A valine on the face of a helix marks the middle of this site on a MerR family transcriptional regulator from Rhodococcus, with a short loop beside it and charged residues around the rim. The binder is a nanobody, and I number both chains sequentially, so these are not Kabat or IMGT positions. Every structure and binding effect here is computed, and none is measured.

Target sequence: MATQLEQSTGAFASISEVAAITGLTQDTLRWYEREGMIPTIARGSDRRRRYSERDVRLIELLVKLRTTGMPTSDMQRFAVLLAGGAETHGRRLSLLLEHRERIRAQQARLDDALAALDTKVDHYRALIAGTDDNRT

Starting nanobody: QVQLQESGGGLVQAGGSLRLSCAASGSIDGINVMGWYRQAPGKLRELVAAILISGFEEYADSVKGRFTISRDNAKNTVYLQMNSLKAEDTAVYYCNARISVEGSADSYWGQGTQVTVSS

That valine is target V80, covered at the start by the nanobody's L52, F56 and E58. Residues belong to the nanobody unless I assign them to the target. Each step mutates the best sequence so far, which I call the working design.

Step 1 combines L52->N in CDR2 with E102->V in CDR3. L52 lies against target G36, Q76 and V80, and E102 against target F12. For this binder, the pair is predicted to hinder binding severely. No reliable pose emerges. Putting a polar amide in a nonpolar contact is a plausible cause, but the two mutations can't be separated.

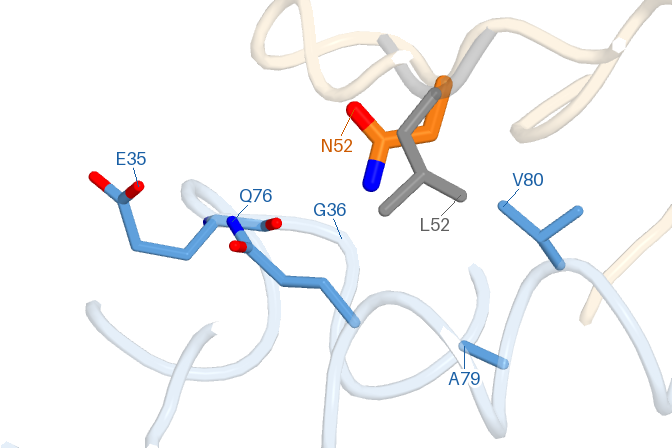
L52->N overlaid on the earlier pose near target G36, Q76 and V80, with the old side chain gray, the new one orange and target residues blue. Dashes in these pictures mark polar contacts in a single prediction; the text goes by what most predictions agree on, which may be fewer bonds.

Step 2 pairs S54->K in CDR2 with S104->D in CDR3. S54 hydrogen-bonds to the backbone of target E35, while S104 only grazes target R54. Compared with the working design, this is predicted to reduce affinity sharply. The variant has no dependable placement. Lysine may be too long to replace serine at close range, though the aspartate could contribute.

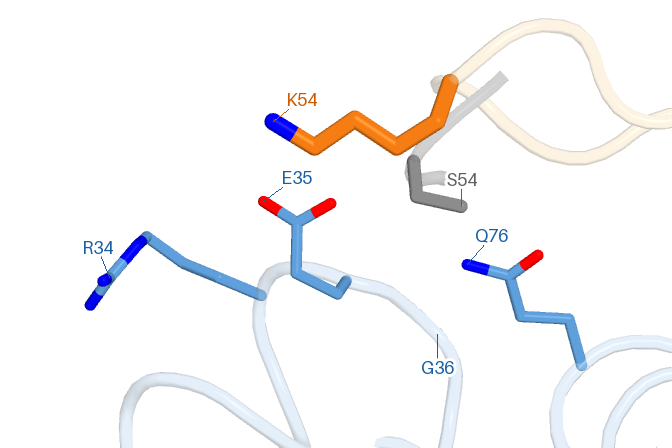
S54->K beside target R34, E35, G36 and Q76.

Step 3 makes L52->H alone, changing the leucine that touches target G36, Q76 and V80. The variant is expected to associate far less readily than the working design. Its pose is uncertain. With both asparagine and histidine faring badly, I infer that this spot prefers an aliphatic side chain.

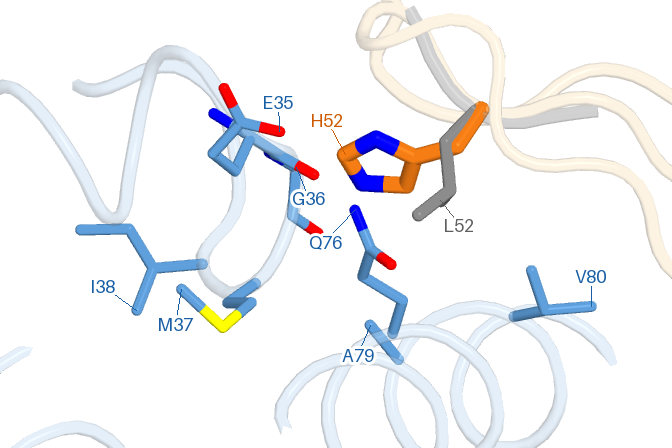
L52->H overlaid on the earlier pose, among target G36, Q76, A79 and V80.

Step 4 is F56->Y in CDR2, where the ring rests on target S73, Q76, R77 and V80. The predicted verdict on binding is that it worsens. There is no trustworthy pose to inspect, but the only addition is a hydroxyl, which may be hard to fit or to keep solvated.

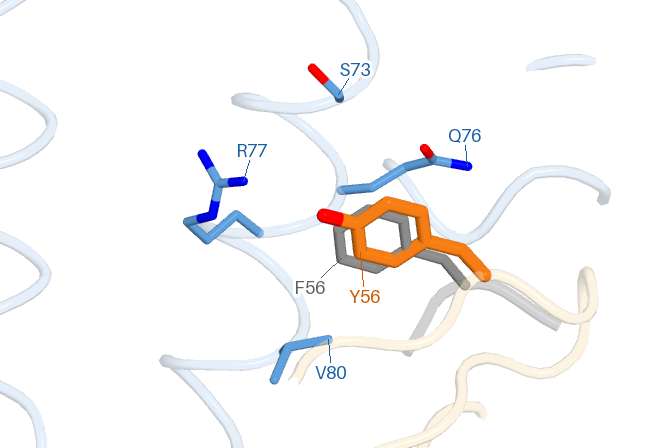
F56->Y with target S73, Q76, R77 and V80.

Step 5 tries S104->E at the serine that brushes target R54. In the prediction, this helps binding, and it is carried forward. E104 forms a salt bridge with that arginine, probably because glutamate supplies both the charge and the reach that serine lacks.

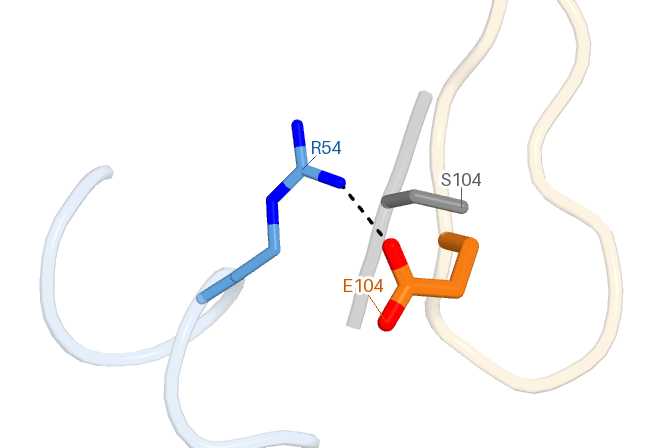
S104->E beside target R54.

Step 6 is S54->T, at the serine bonded to the backbone of target E35. Relative to the working design, predicted affinity falls steeply. No convincing complex is found. Threonine keeps the hydroxyl, so the likely trouble is its extra methyl branch in a tight space.

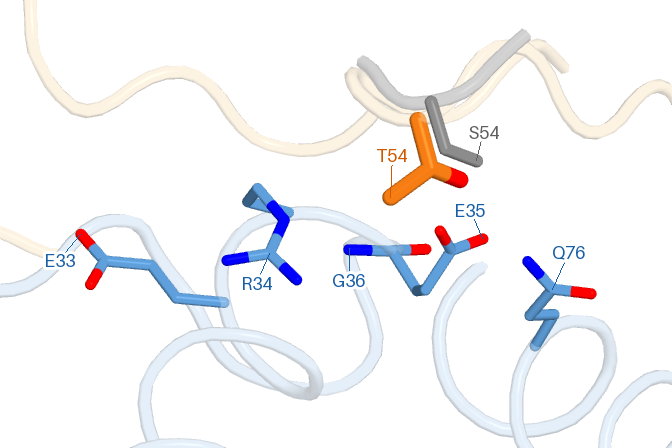
S54->T overlaid on the earlier pose, near target R34, E35, G36 and Q76.

Step 7 makes R98->A in CDR3, where the arginine leans on target L82 and A83. The variant is modelled as associating more readily and becomes the working design. A98 still touches target A83. Elsewhere, N32 and S100 gain hydrogen bonds to the backbones of target I38 and A79 respectively, and I99 replaces S100 against target P39. Removing a bulky side chain seems to let the neighbouring loops settle.

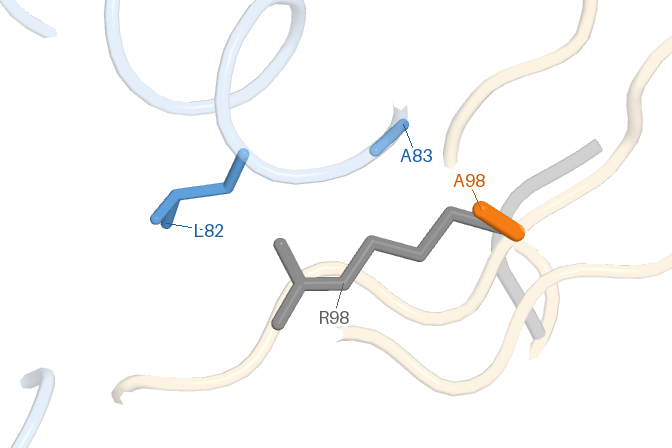
R98->A next to target L82 and A83.

Step 8 tries S54->N, again replacing the partner of target E35. The computed verdict is weaker binding. N54 keeps the backbone hydrogen bond and even adds another bond to target E35, so the contacts don't explain the loss. All three replacements tried here are larger than serine, which suggests a size limit.

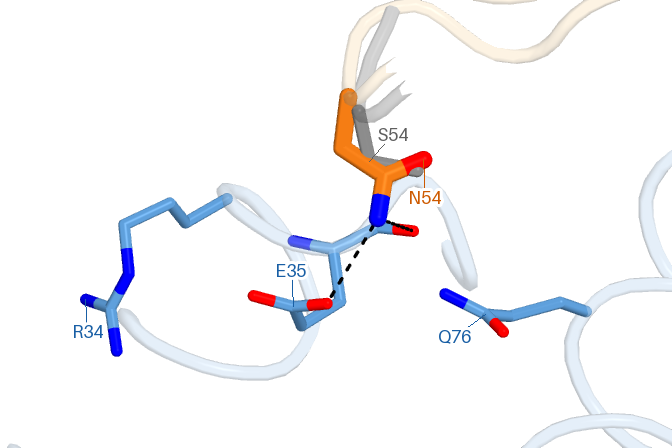
S54->N with target R34, E35 and Q76.

Step 9 is I53->R in CDR2, where isoleucine sits against target G36. For this nanobody, the mutation is predicted to hinder binding. R53 hydrogen-bonds to target T40, but the bonds N32 and S100 gained in step 7 disappear, along with A50's contact with target V80. Accommodating the long side chain may shift the rest of the interface.

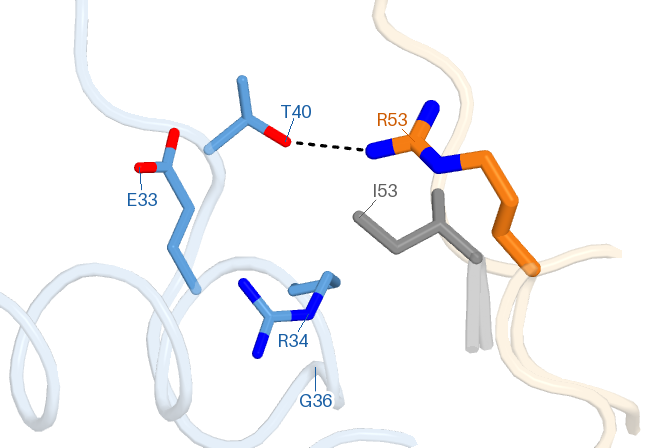
I53->R among target E33, R34, G36 and T40.

Step 10 makes D29->N in CDR1, at a residue in marginal contact with target T40. This is predicted to roughly preserve affinity, and the working design stays as it is. N29 has no consistent partner, and A50 loses touch with target V80. The charge at this peripheral position probably matters little.

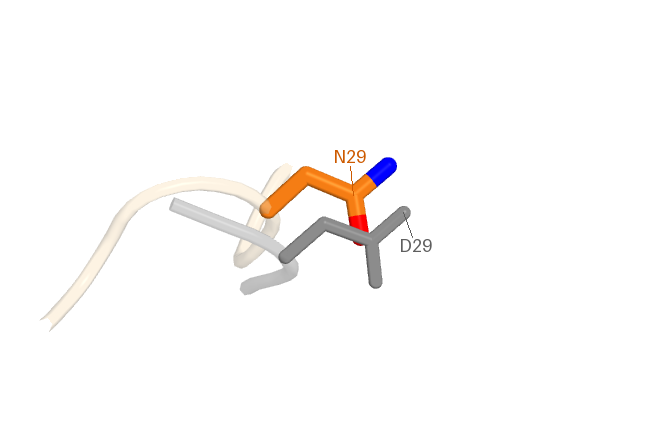
D29->N, with no target residue close enough to draw.

Step 11 is S107->Y in CDR3, where serine hydrogen-bonds to the backbone of target A83. The variant is expected to associate much less readily. Y107 touches target A83 without that bond, N32 loses its bonds to target G36 and I38, and A50 leaves target V80. The ring likely wedges the surfaces apart.

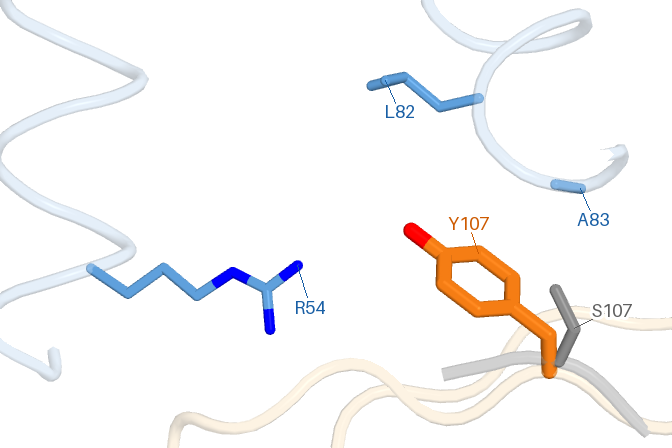
S107->Y near target R54, L82 and A83.

Step 12 combines Y59->T in CDR2 with N96->I in CDR3. The original residues only skim target R91 and A83, respectively. The verdict from modelling is worse binding. I96 now rests on target A83, while T59 has no steady partner. N32's bond to target I38, E104's backbone bond to target R54 and A50's contact with target V80 all go. These losses may outweigh the new packing, but neither mutation can be blamed alone.

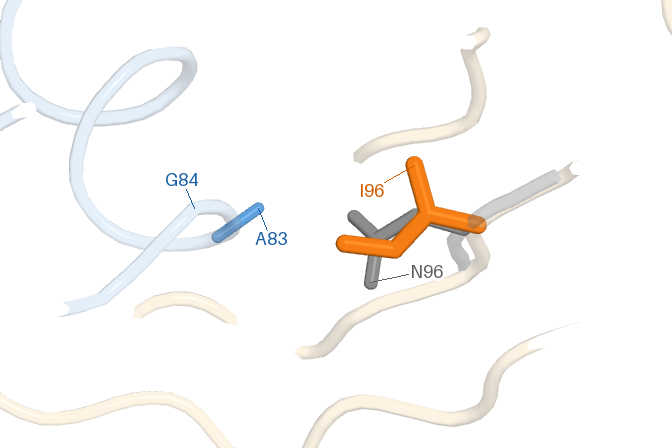
N96->I beside target A83 and G84.

Step 13 pairs N32->E in CDR1 with F56->L. N32 bonds to the backbone of target G36 and I38 and touches target P39, while F56 covers the target helix from S73 to V80. Together they are predicted to hinder binding greatly. The pose is unresolved. Glutamate can't donate hydrogen bonds as an amide does, and leucine lacks the ring's broad face, so either could be responsible.

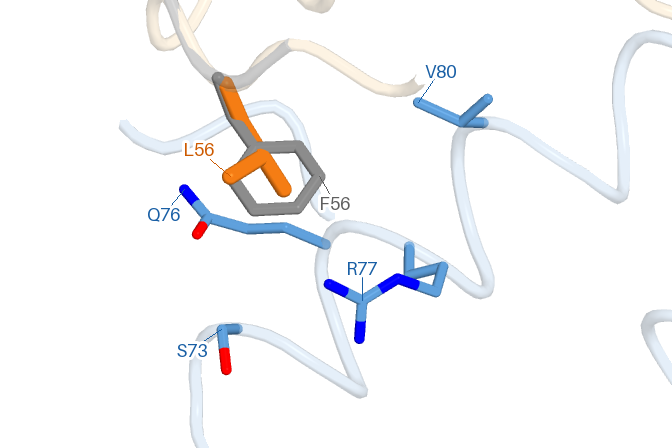
F56->L overlaid on the earlier pose, with target S73, Q76, R77 and V80.

Step 14 is G30->H in CDR1, where glycine lightly touches target P39 and T40. Against the working design, it is predicted to reduce affinity. H30 reaches target A42, but N32's bond to target I38 is lost, as is the packing of A50 on target V80 and S100 on target A79. Glycine may be what lets this loop approach closely.

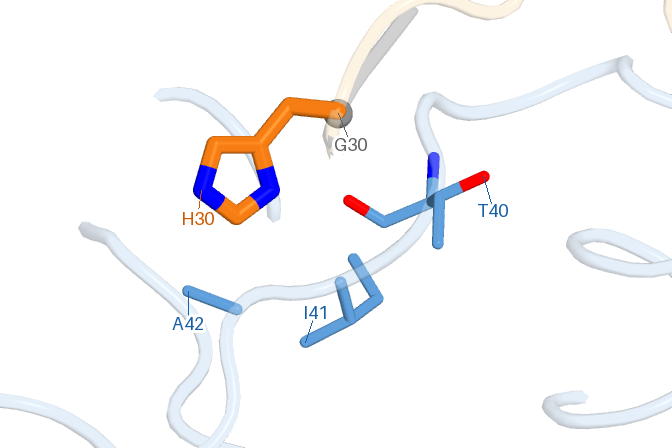
G30->H near target T40, I41 and A42.

Step 15 makes I99->R in CDR3, at the isoleucine lying on target P39. The variant is predicted to associate more readily and becomes the working design. R99 keeps the proline contact and adds a salt bridge to target D55, while S54 gains a hydrogen bond to target Q76. Arginine's aliphatic stem apparently does the isoleucine's job while its tip reaches the acid.

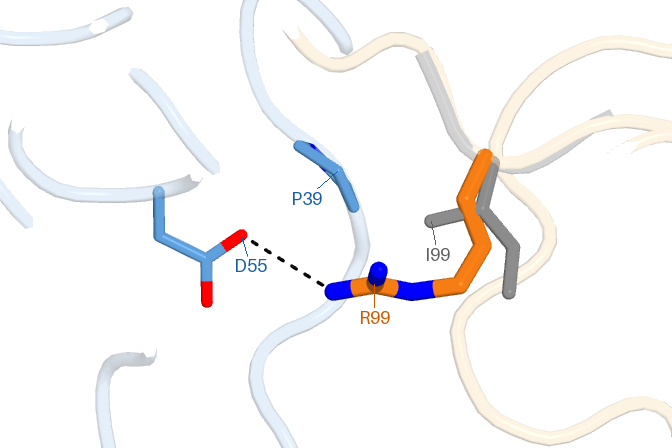
I99->R with target P39 and D55.

Step 16 combines A50->G and I53->V in CDR2, where the old residues contact target V80 and G36, respectively. The predicted verdict is improved binding, and both are kept. G50 only grazes target V80, and V53 only skims target E33, R34 and G36, but L52 now also reaches target A79. Trimming its neighbours may seat the leucine better, though neither mutation is tested alone.

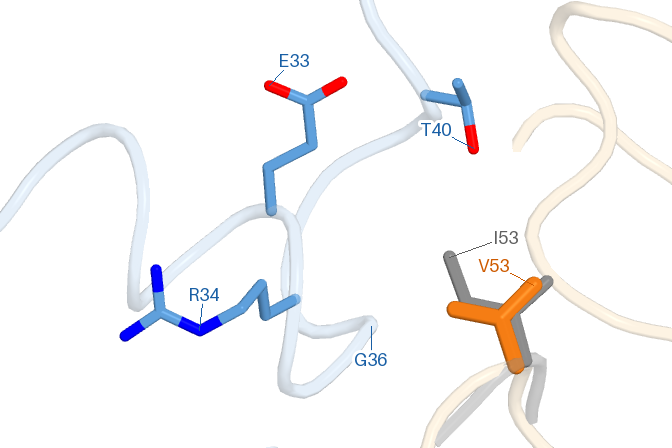
I53->V among target E33, R34, G36 and T40.

Step 17 pairs G50->L with A98->W. G50 is just within reach of target V80, and A98 sits against target A83. For this binder, the pair is expected to hinder binding severely. No credible pose results. Crowding at either position would fit, since both became smaller in earlier favourable steps.

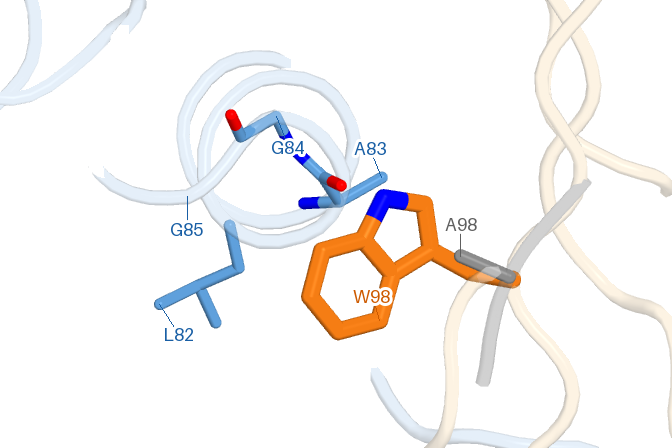
A98->W overlaid on the earlier pose, near target L82, A83, G84 and G85.

Step 18 is S100->F in CDR3, where serine touches target A79 and hydrogen-bonds to its backbone. Compared with the working design, this is predicted to reduce affinity greatly. F100 contacts target G36, P39, A79 and L82, and S54, N96 and A105 pick up interactions too. However, the serine's bond is gone, as are G30's backbone bond to target T40 and N32's bonds to target G36 and I38. My reading is that the ring displaces CDR1 from the target loop, at a cost the added contacts can't repay.

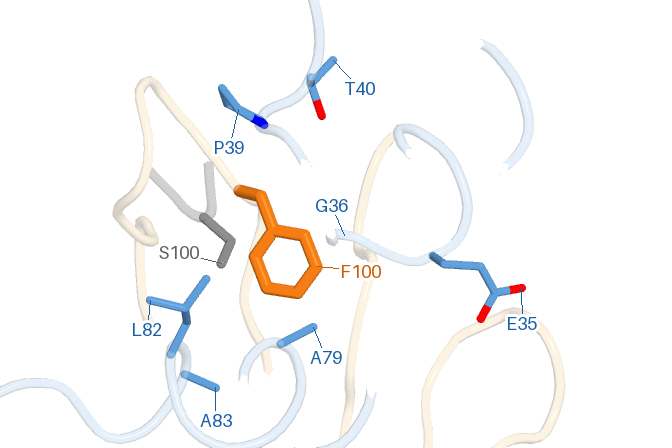
S100->F among target G36, P39, A79 and L82.

The best design overall is the one from step 16, carrying A50->G, I53->V, R98->A, I99->R and S104->E. It is predicted to bind far better than the start, and its interface is modelled with confidence.

Final nanobody: QVQLQESGGGLVQAGGSLRLSCAASGSIDGINVMGWYRQAPGKLRELVAGILVSGFEEYADSVKGRFTISRDNAKNTVYLQMNSLKAEDTAVYYCNAARSVEGEADSYWGQGTQVTVSS

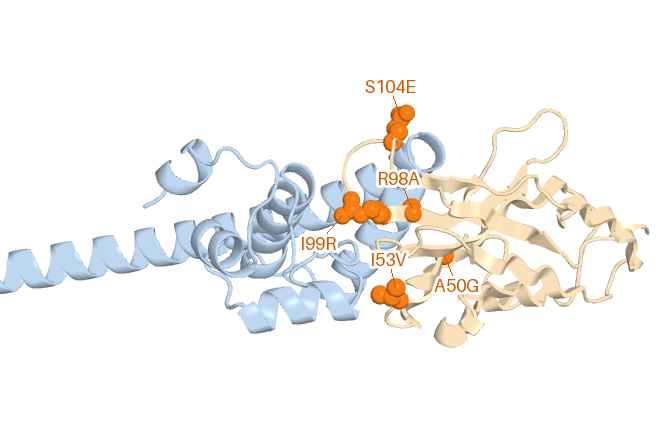
The whole final complex, with the target pale blue, the nanobody pale orange and side chains that differ from the start as orange spheres.

For this target, the predictions favor a nonpolar centre, with leucine at 52 and phenylalanine at 56 over target Q76 and V80. Around it they favor compact residues that hydrogen-bond to the target's backbone: G30 to target T40, N32 to target G36 and I38, S54 to target E35, S100 to target A79 and S107 to target A83. Alanine suits 98, and glycine at 50 with valine at 53 is favored as a pair.

At the rim they favor complementary charges, with E58 meeting target R77 and R91, framework R45 meeting target E87, and R99 meeting target D55. An acidic stretch of CDR3 suits target R54, although in the final model the salt bridge comes from D106 rather than E104. The predictions argue against adding polarity at 52 or 56, enlarging G30 or the serines at 54, 100 and 107, and filling 50 and 98 together with bulky residues. Be especially wary of a new side-chain contact that costs existing hydrogen bonds to the target's backbone.